# Side-chain swaps in a minibinder against an Arthrobacter Hpt domain

The target is an Hpt domain-containing protein from Arthrobacter.

Target sequence: MRKPHIGKPPLVSWTVQSTLRDDVADPAGYTSFIRTYTEMWPGRYGRLAHSIRVNDWDQAMDAALSLRSSSEMLGAVNLARLALAVEQAIRSRRLHAAGMLLPGLKSCGEDTMSVLLRGSKPAGQQHAGNRA

Starting binder: NLLEEYEELEKEFKEAKKKGAPESVFIALRKKYWKLFPAYKNGIGVEDLTEEDIKEVTQIQMYLVLQA

The two are predicted to dock like this:
């Protein structure tokens, strides 16, 4: 098993997370924000999936853009990229294309929230995507 | 300036919540946020911000992210 140096690209950028932590005055505030954000994931995904299913394009665009923007703020690079792909499909009114992206988005989001939670704990920093 | 835009958006969100505004109002407010954050990530309007301004913008961004 060896190979590629990109065998496990980080789901979350440590550089972005470190900057976010530095810009928050209170470490407990950062931890509370991460916990609240990760708890919101089922609702964020559910609103996106429902709005696509019922062709509510205003809600679908709102949900996709909200997901992409928050993912970019937290350094969730893969989730942001998938959210952008869904956003583009919604903008083009392509229901099937947007729907086909959702299972991968859901899986990526779940993995991303787990990484965020582990990375927000004091003891969980041993391979937190720290530089290379 | 960009901090003022974030401050106004935060104020609009808080006022809309206080009044119990309908969902369409929040969708419109989030559209404003969607334009501000990508510009911020790409450095547009950021070079004029002090370190204190950046921290204030960050706090507002954290608030707005949790309003989605």

Every structure and effect described here is computed rather than measured, and rests on how a predictive model judges the interface.

## R30H/L66E

Problem: What happens when the binder takes histidine at 30, in helix 2, and glutamate at 66, in helix 3?

Solution: R30H/L66E is predicted to bind far more weakly than the starting design, our incumbent. Binder R30 forms a salt bridge with target D62, while L66 lies against target F33, Y37, T36 and M40. The mutant cannot be placed reliably on the target. Removing the bridge and pushing a charge into an oily patch are both plausible causes.

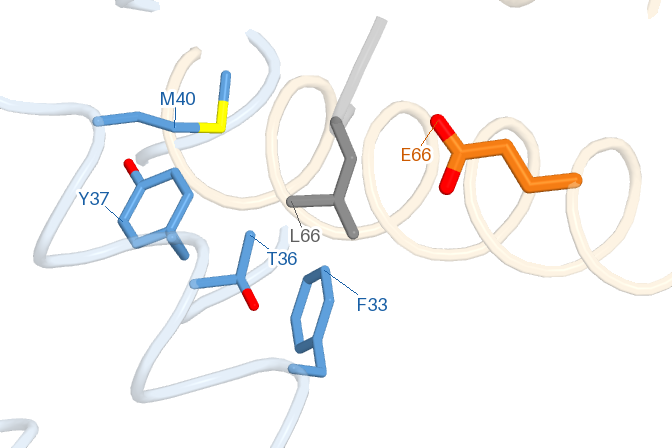
L66E overlaid on the incumbent's pose, with the old side chain gray, the new one orange, and target F33, T36, Y37 and M40 blue. These views use one predicted model apiece and draw its polar contacts as dashes; the discussion ignores those that don't recur across predictions.

## R30S/V65Q

Problem: How do two neutral polar residues fare, serine at binder position 30 and glutamine at 65?

Solution: R30S/V65Q is predicted to diminish binding greatly. In helix 3, the incumbent's V65 nestles among target F33, Y37, S70 and M73, and its backbone hydrogen-bonds to target R44. No dependable complex emerges for the mutant. Glutamine may be too long and polar for that niche, but the R30 bridge goes too, so neither swap can be singled out.

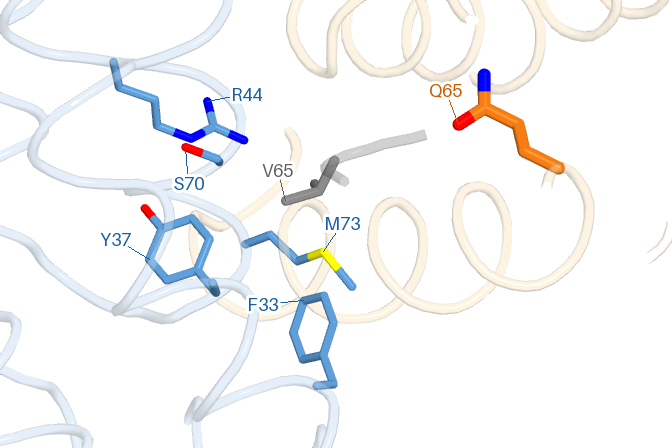
V65Q overlaid on the incumbent's pose, among target F33, Y37, R44, S70 and M73.

## I27N

Problem: Binder I27, in helix 2, rests against target D62. What does asparagine do there?

Solution: I27N is predicted to bind more weakly. The asparagine leaves D62 and only grazes target Q59. Elsewhere, binder M62 gains contact with target L20, and binder R30 is no longer near the like-charged target R47. Those shifts apparently fail to make up for the lost isoleucine packing.

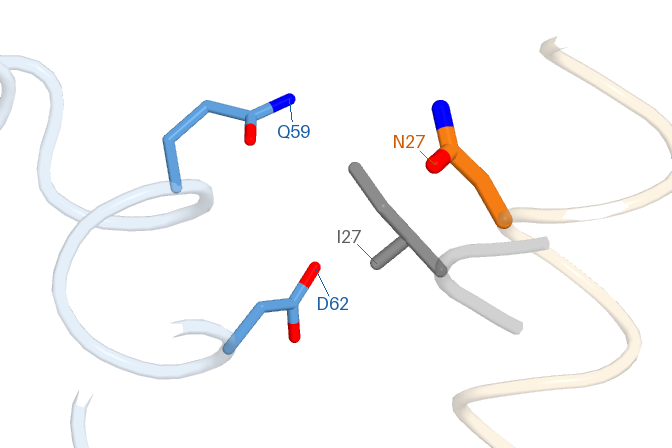
I27N with target Q59 and D62.

## E23D/I54F

Problem: What follows from shortening an acid in the binder's helix 2 while adding an aromatic ring to helix 3?

Solution: E23D/I54F is predicted to bind much more weakly. Binder E23 sits near the like-charged target D62, and binder I54 just brushes target D23. Neither replacement holds a lasting contact. Packing is also lost between binder R30 and target D62, and between binder W34 and target L65, which suggests that helix 2 sits less snugly.

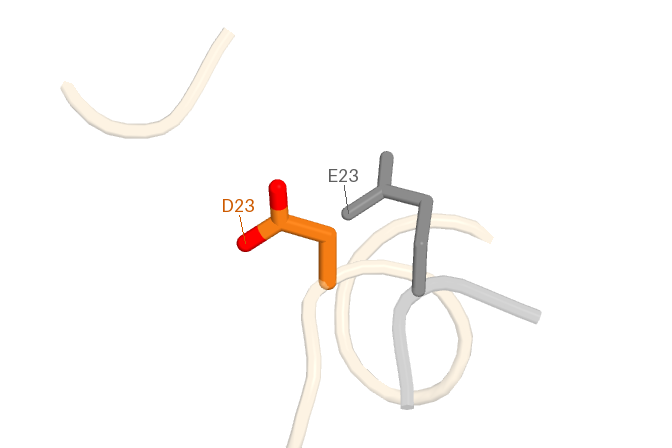
E23D, with the incumbent overlaid on the mutant's pose and no target residue near enough to draw.

## L66F

Problem: Binder L66 touches two target aromatics, F33 and Y37. What if it becomes aromatic itself?

Solution: L66F is predicted to diminish binding sharply. The leucine also fits against target T36 and M40, whereas the mutant finds no trustworthy binding arrangement. Since phenylalanine is still hydrophobic, the likely trouble is shape: a broad, rigid ring may not fit where leucine does.

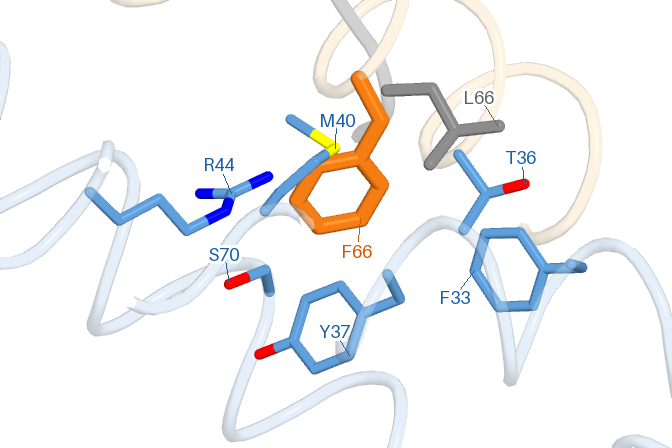
L66F overlaid on the incumbent's pose, near target F33, T36, Y37 and M40.

## M62Y

Problem: Binder M62, in helix 3, leans on target V24 and F33. How does tyrosine compare?

Solution: M62Y is predicted to bind far more weakly. The mutant's placement is too uncertain for new contacts to be read. Methionine is flexible and nonpolar, while tyrosine brings a rigid ring tipped with a hydroxyl, which may be costly to bury here without a hydrogen-bond partner.

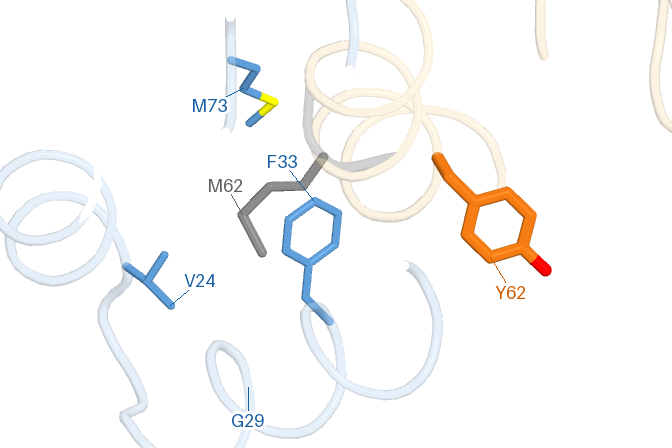
M62Y overlaid on the incumbent's pose, beside target V24, G29, F33 and M73.

## F37H/A68S

Problem: What comes of histidine at binder position 37, in helix 2, together with serine at the C terminus?

Solution: F37H/A68S is predicted to diminish binding severely. Binder F37 covers target S69, E72 and M73, and A68 hydrogen-bonds to target R47 through its backbone. The mutant has no convincing docked structure. Serine could keep a backbone bond, so suspicion falls on the smaller, more polar ring at 37, though the pair cannot prove it.

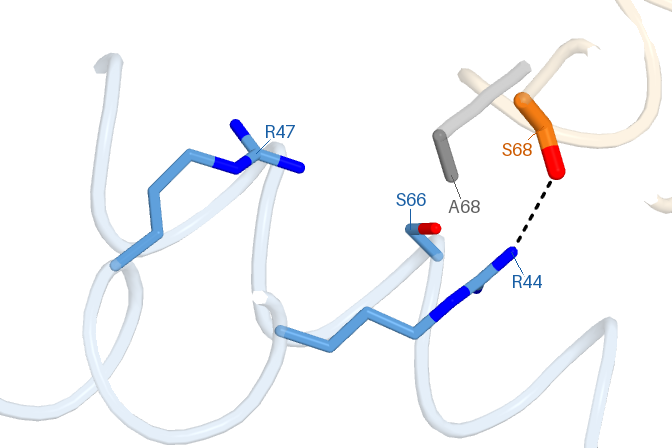
A68S with target R44, R47 and S66.

## W34Y/M62R

Problem: Suppose binder W34, in helix 2, shrinks to tyrosine while M62 becomes arginine. Which way does binding move?

Solution: W34Y/M62R is predicted to bind much more weakly. The tryptophan lies on target L65 and the methionine on target V24 and F33, but where the mutant sits is unresolved. A charge facing those last two nonpolar residues is a likely liability, and the tyrosine's own effect cannot be separated from it.

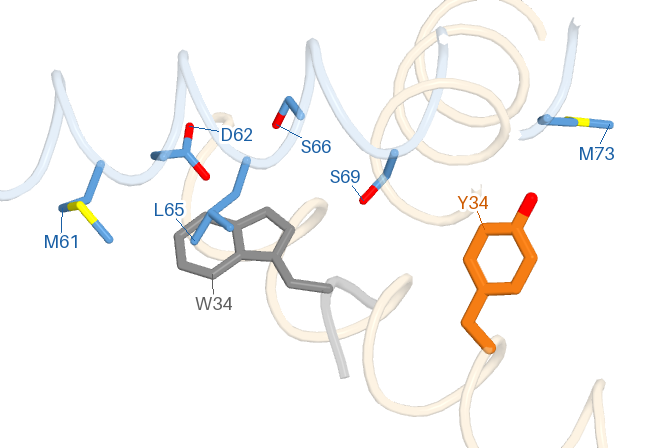
W34Y overlaid on the incumbent's pose, near target D62, L65, S66 and S69.

## I27R/T58W

Problem: Binder I27 touches target D62, and binder T58, in helix 3, touches target D23. What do arginine and tryptophan do in their places?

Solution: I27R/T58W is predicted to diminish binding greatly. Arginine could in principle pair with D62, but there is no reliable complex to support that idea. Both swaps add bulk where the chains already meet, so crowding is a possible explanation.

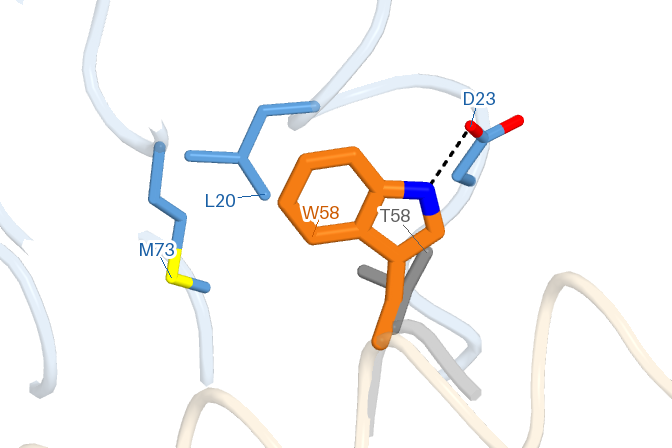
T58W with target L20, D23 and M73.

## I27T/V65I

Problem: Threonine at binder position 27 and isoleucine at 65 both preserve a branched side chain. What is their joint effect?

Solution: I27T/V65I is predicted to bind more weakly. Binder I65 keeps the same partners as valine, while T27 only skims target D62, and binder E23 is no longer near that acid. Reduced packing at 27 would echo I27N, although the extra bulk at 65 may also count.

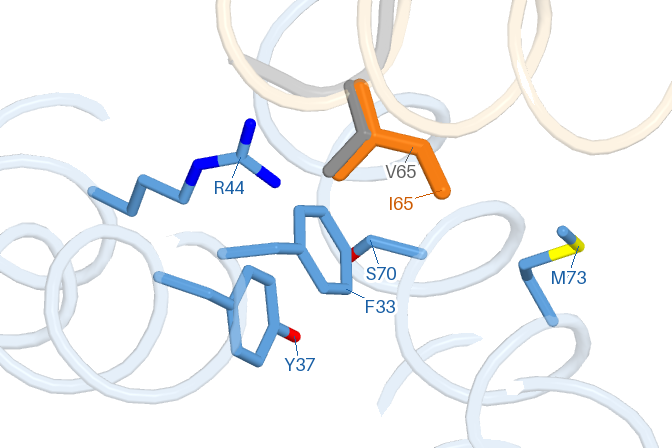
V65I among target F33, Y37, R44, S70 and M73.

## W34Y/M62F

Problem: What if tyrosine at binder position 34 is paired with phenylalanine at 62?

Solution: W34Y/M62F is predicted to boost binding, and it becomes the incumbent. Where tryptophan rests on target L65, Y34 contacts target L65, S66 and S69, and hydrogen-bonds to the target's D62 side chain and the backbone at D62 and S66. Binder F62 keeps target V24 and F33 and adds L20, Y30 and M73.

Both positions gain contacts, so neither earns sole credit. The contrast with W34Y/M62R does isolate position 62, where phenylalanine fares far better than arginine. A ring can evidently fit there, which suggests that the hydroxyl is the trouble in M62Y, though that mutant also differs at 34.

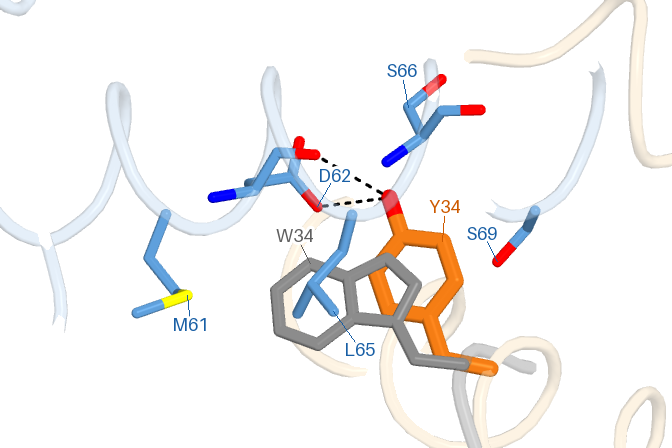
W34Y with target M61, D62, L65, S66 and S69.

## A68V

Problem: How does the new incumbent respond when its terminal alanine grows to valine?

Solution: A68V is predicted to diminish binding. The backbone hydrogen bond to target R47 remains and another forms to target S66, while binder I54 loses its packing against target D23. The local contacts do not explain the result, though the distant loss may reflect a shift of helix 3.

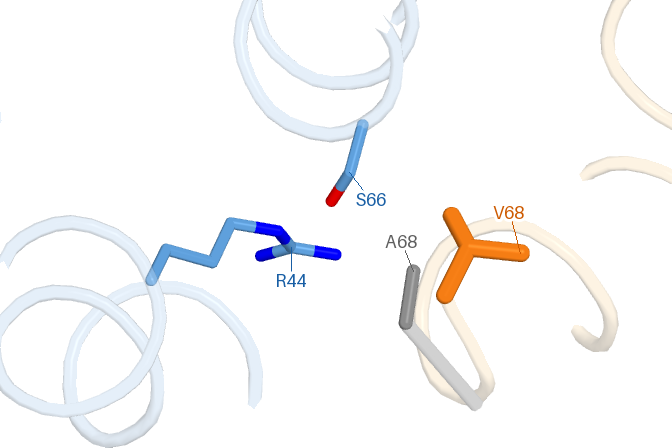
A68V beside target R44 and S66.

## R30A

Problem: Binder R30 lies near both the negative D62 and the positive R47 of the target. What does trimming it to alanine do?

Solution: R30A is predicted to bind far more weakly. Alanine removes any repulsion from R47, but it cannot supply the salt bridge or arginine's long packing surface, and the mutant lacks a credible pose. This lone swap suggests that the grip on D62 matters much more than the nearby like charge, consistent with the earlier histidine and serine mutants.

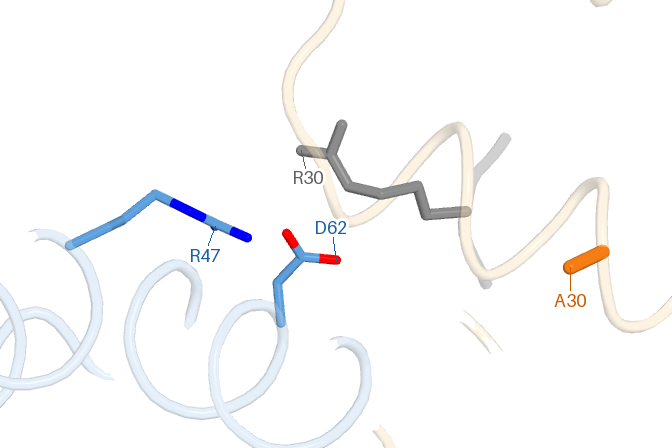
R30A overlaid on the incumbent's pose, with target R47 and D62.

## K31M/E51R/A68S

Problem: Binder K31, in helix 2, and E51, in helix 3, make no consistent target contact. What happens when they become methionine and arginine, with serine at 68?

Solution: K31M/E51R/A68S is predicted to bind more tightly, and all three swaps carry forward. M31 settles against target D62 and L65. R51 forms a salt bridge with target D23 and a hydrogen bond to the backbone of target D22, offering a positive charge to an acidic stretch. S68 keeps the backbone bond to target R47 and adds hydrogen bonds to target R44 and S66.

Any of these could contribute. Serine's presence here also strengthens the suspicion that histidine is the liability in F37H/A68S.

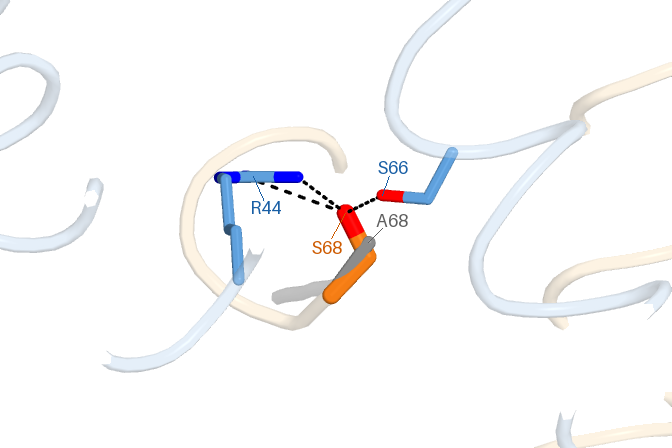
A68S beside target R44 and S66.

## P38D

Problem: Binder P38, in helix 2, has no regular partner on the target. What does aspartate change?

Solution: P38D is predicted to boost binding, and the swap joins the incumbent. D38 makes a salt bridge with target R68, which appears to outweigh both its proximity to the like-charged target E72 and a lost contact between binder K55 and target A25. Removing a proline may also ease strain in the helix.

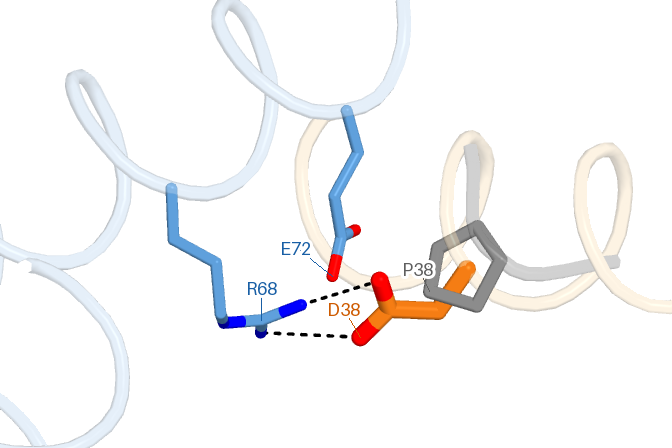
P38D with target R68 and E72.

## R30E/F62Y/V65I

Problem: What results from reversing the binder's charge at 30, adding a hydroxyl at 62 and adding a methyl group at 65?

Solution: R30E/F62Y/V65I is predicted to diminish binding drastically. With no secure pose for the mutant, we reason from the old contacts. Glutamate would face target D62 with a like charge, tyrosine would carry a hydroxyl into the nonpolar cluster around binder F62, and isoleucine might crowd target F33 and Y37. Their separate shares are unknown.

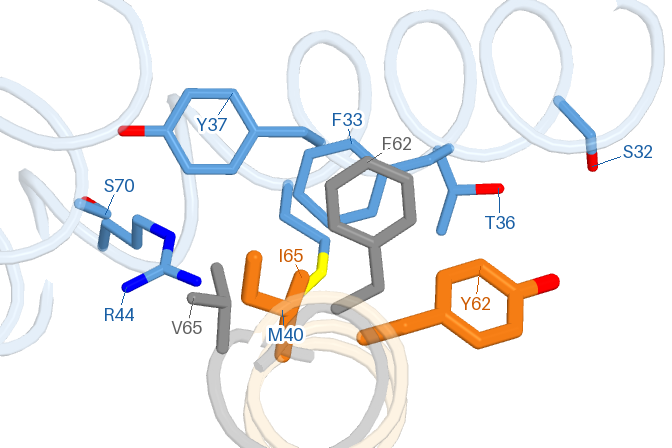
V65I and F62Y overlaid on the incumbent's pose, near target F33, T36, Y37, M40 and S70.

## K32Q

Problem: What is the effect of neutralizing binder K32, next to M31 in helix 2?

Solution: K32Q is predicted to leave binding essentially unchanged, and the incumbent stays. Neither lysine nor glutamine engages the target in a sustained way, so this charge seems to matter little to the interface.

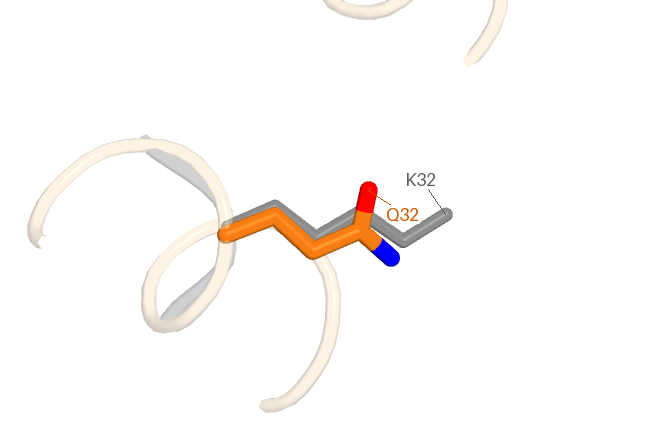
K32Q, with no target residue near enough to draw.

## R51A/V65M

Problem: How does the binder fare with a short alanine at 51 and a longer methionine at 65?

Solution: R51A/V65M is predicted to bind more weakly. M65 retains valine's contacts and also reaches target M73. However, A51 gives up the bonds to target D22 and D23, and binder I54 slips off D23 as well. Losing that anchor is a likely cause, although methionine's own effect remains unknown.

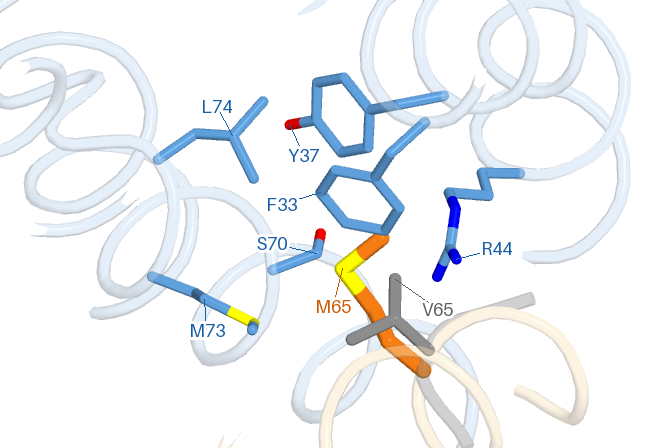
V65M among target F33, Y37, R44, S70, M73 and L74.

## What this target wants from a binder

The best design carries K31M/W34Y/P38D/E51R/M62F/A68S. It is predicted to bind far more tightly than the starting design, with a confidently modelled interface.

Final binder: NLLEEYEELEKEFKEAKKKGAPESVFIALRMKYYKLFDAYKNGIGVEDLTREDIKEVTQIQFYLVLQS

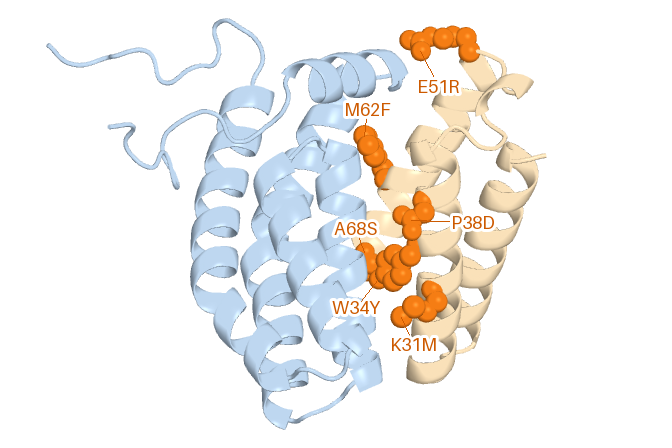
The whole final complex, with the target pale blue, the binder pale orange, and side chains that differ from the start as orange spheres.

On the binder's helix 3, the predictions favor closely fitted nonpolar side chains around target F33: phenylalanine at 62, valine at 65 and leucine at 66. Polar contacts flank this core, with arginine at 51 meeting target D22 and D23, and serine at 68 meeting target R44 and S66.

On helix 2, they favor arginine at 30 to bridge to target D62, isoleucine at 27, and aspartate at 38 to pair with target R68. Methionine at 31 and a hydrogen-bonding tyrosine at 34 cover target D62 and L65, while phenylalanine at 37 covers target S69, E72 and M73. The support for M31, Y34, F37, R51, F62, V65 and S68 in the binder comes from combined swaps, so their individual worth is less certain.

The predictions argue against removing binder R30, putting a charge or hydroxyl at 62, replacing L66 with a ring or an acid, making 27 polar, or placing valine at 68. A nearby like charge appears tolerable when the same side chain also makes a salt bridge, as at binder positions 30 and 38.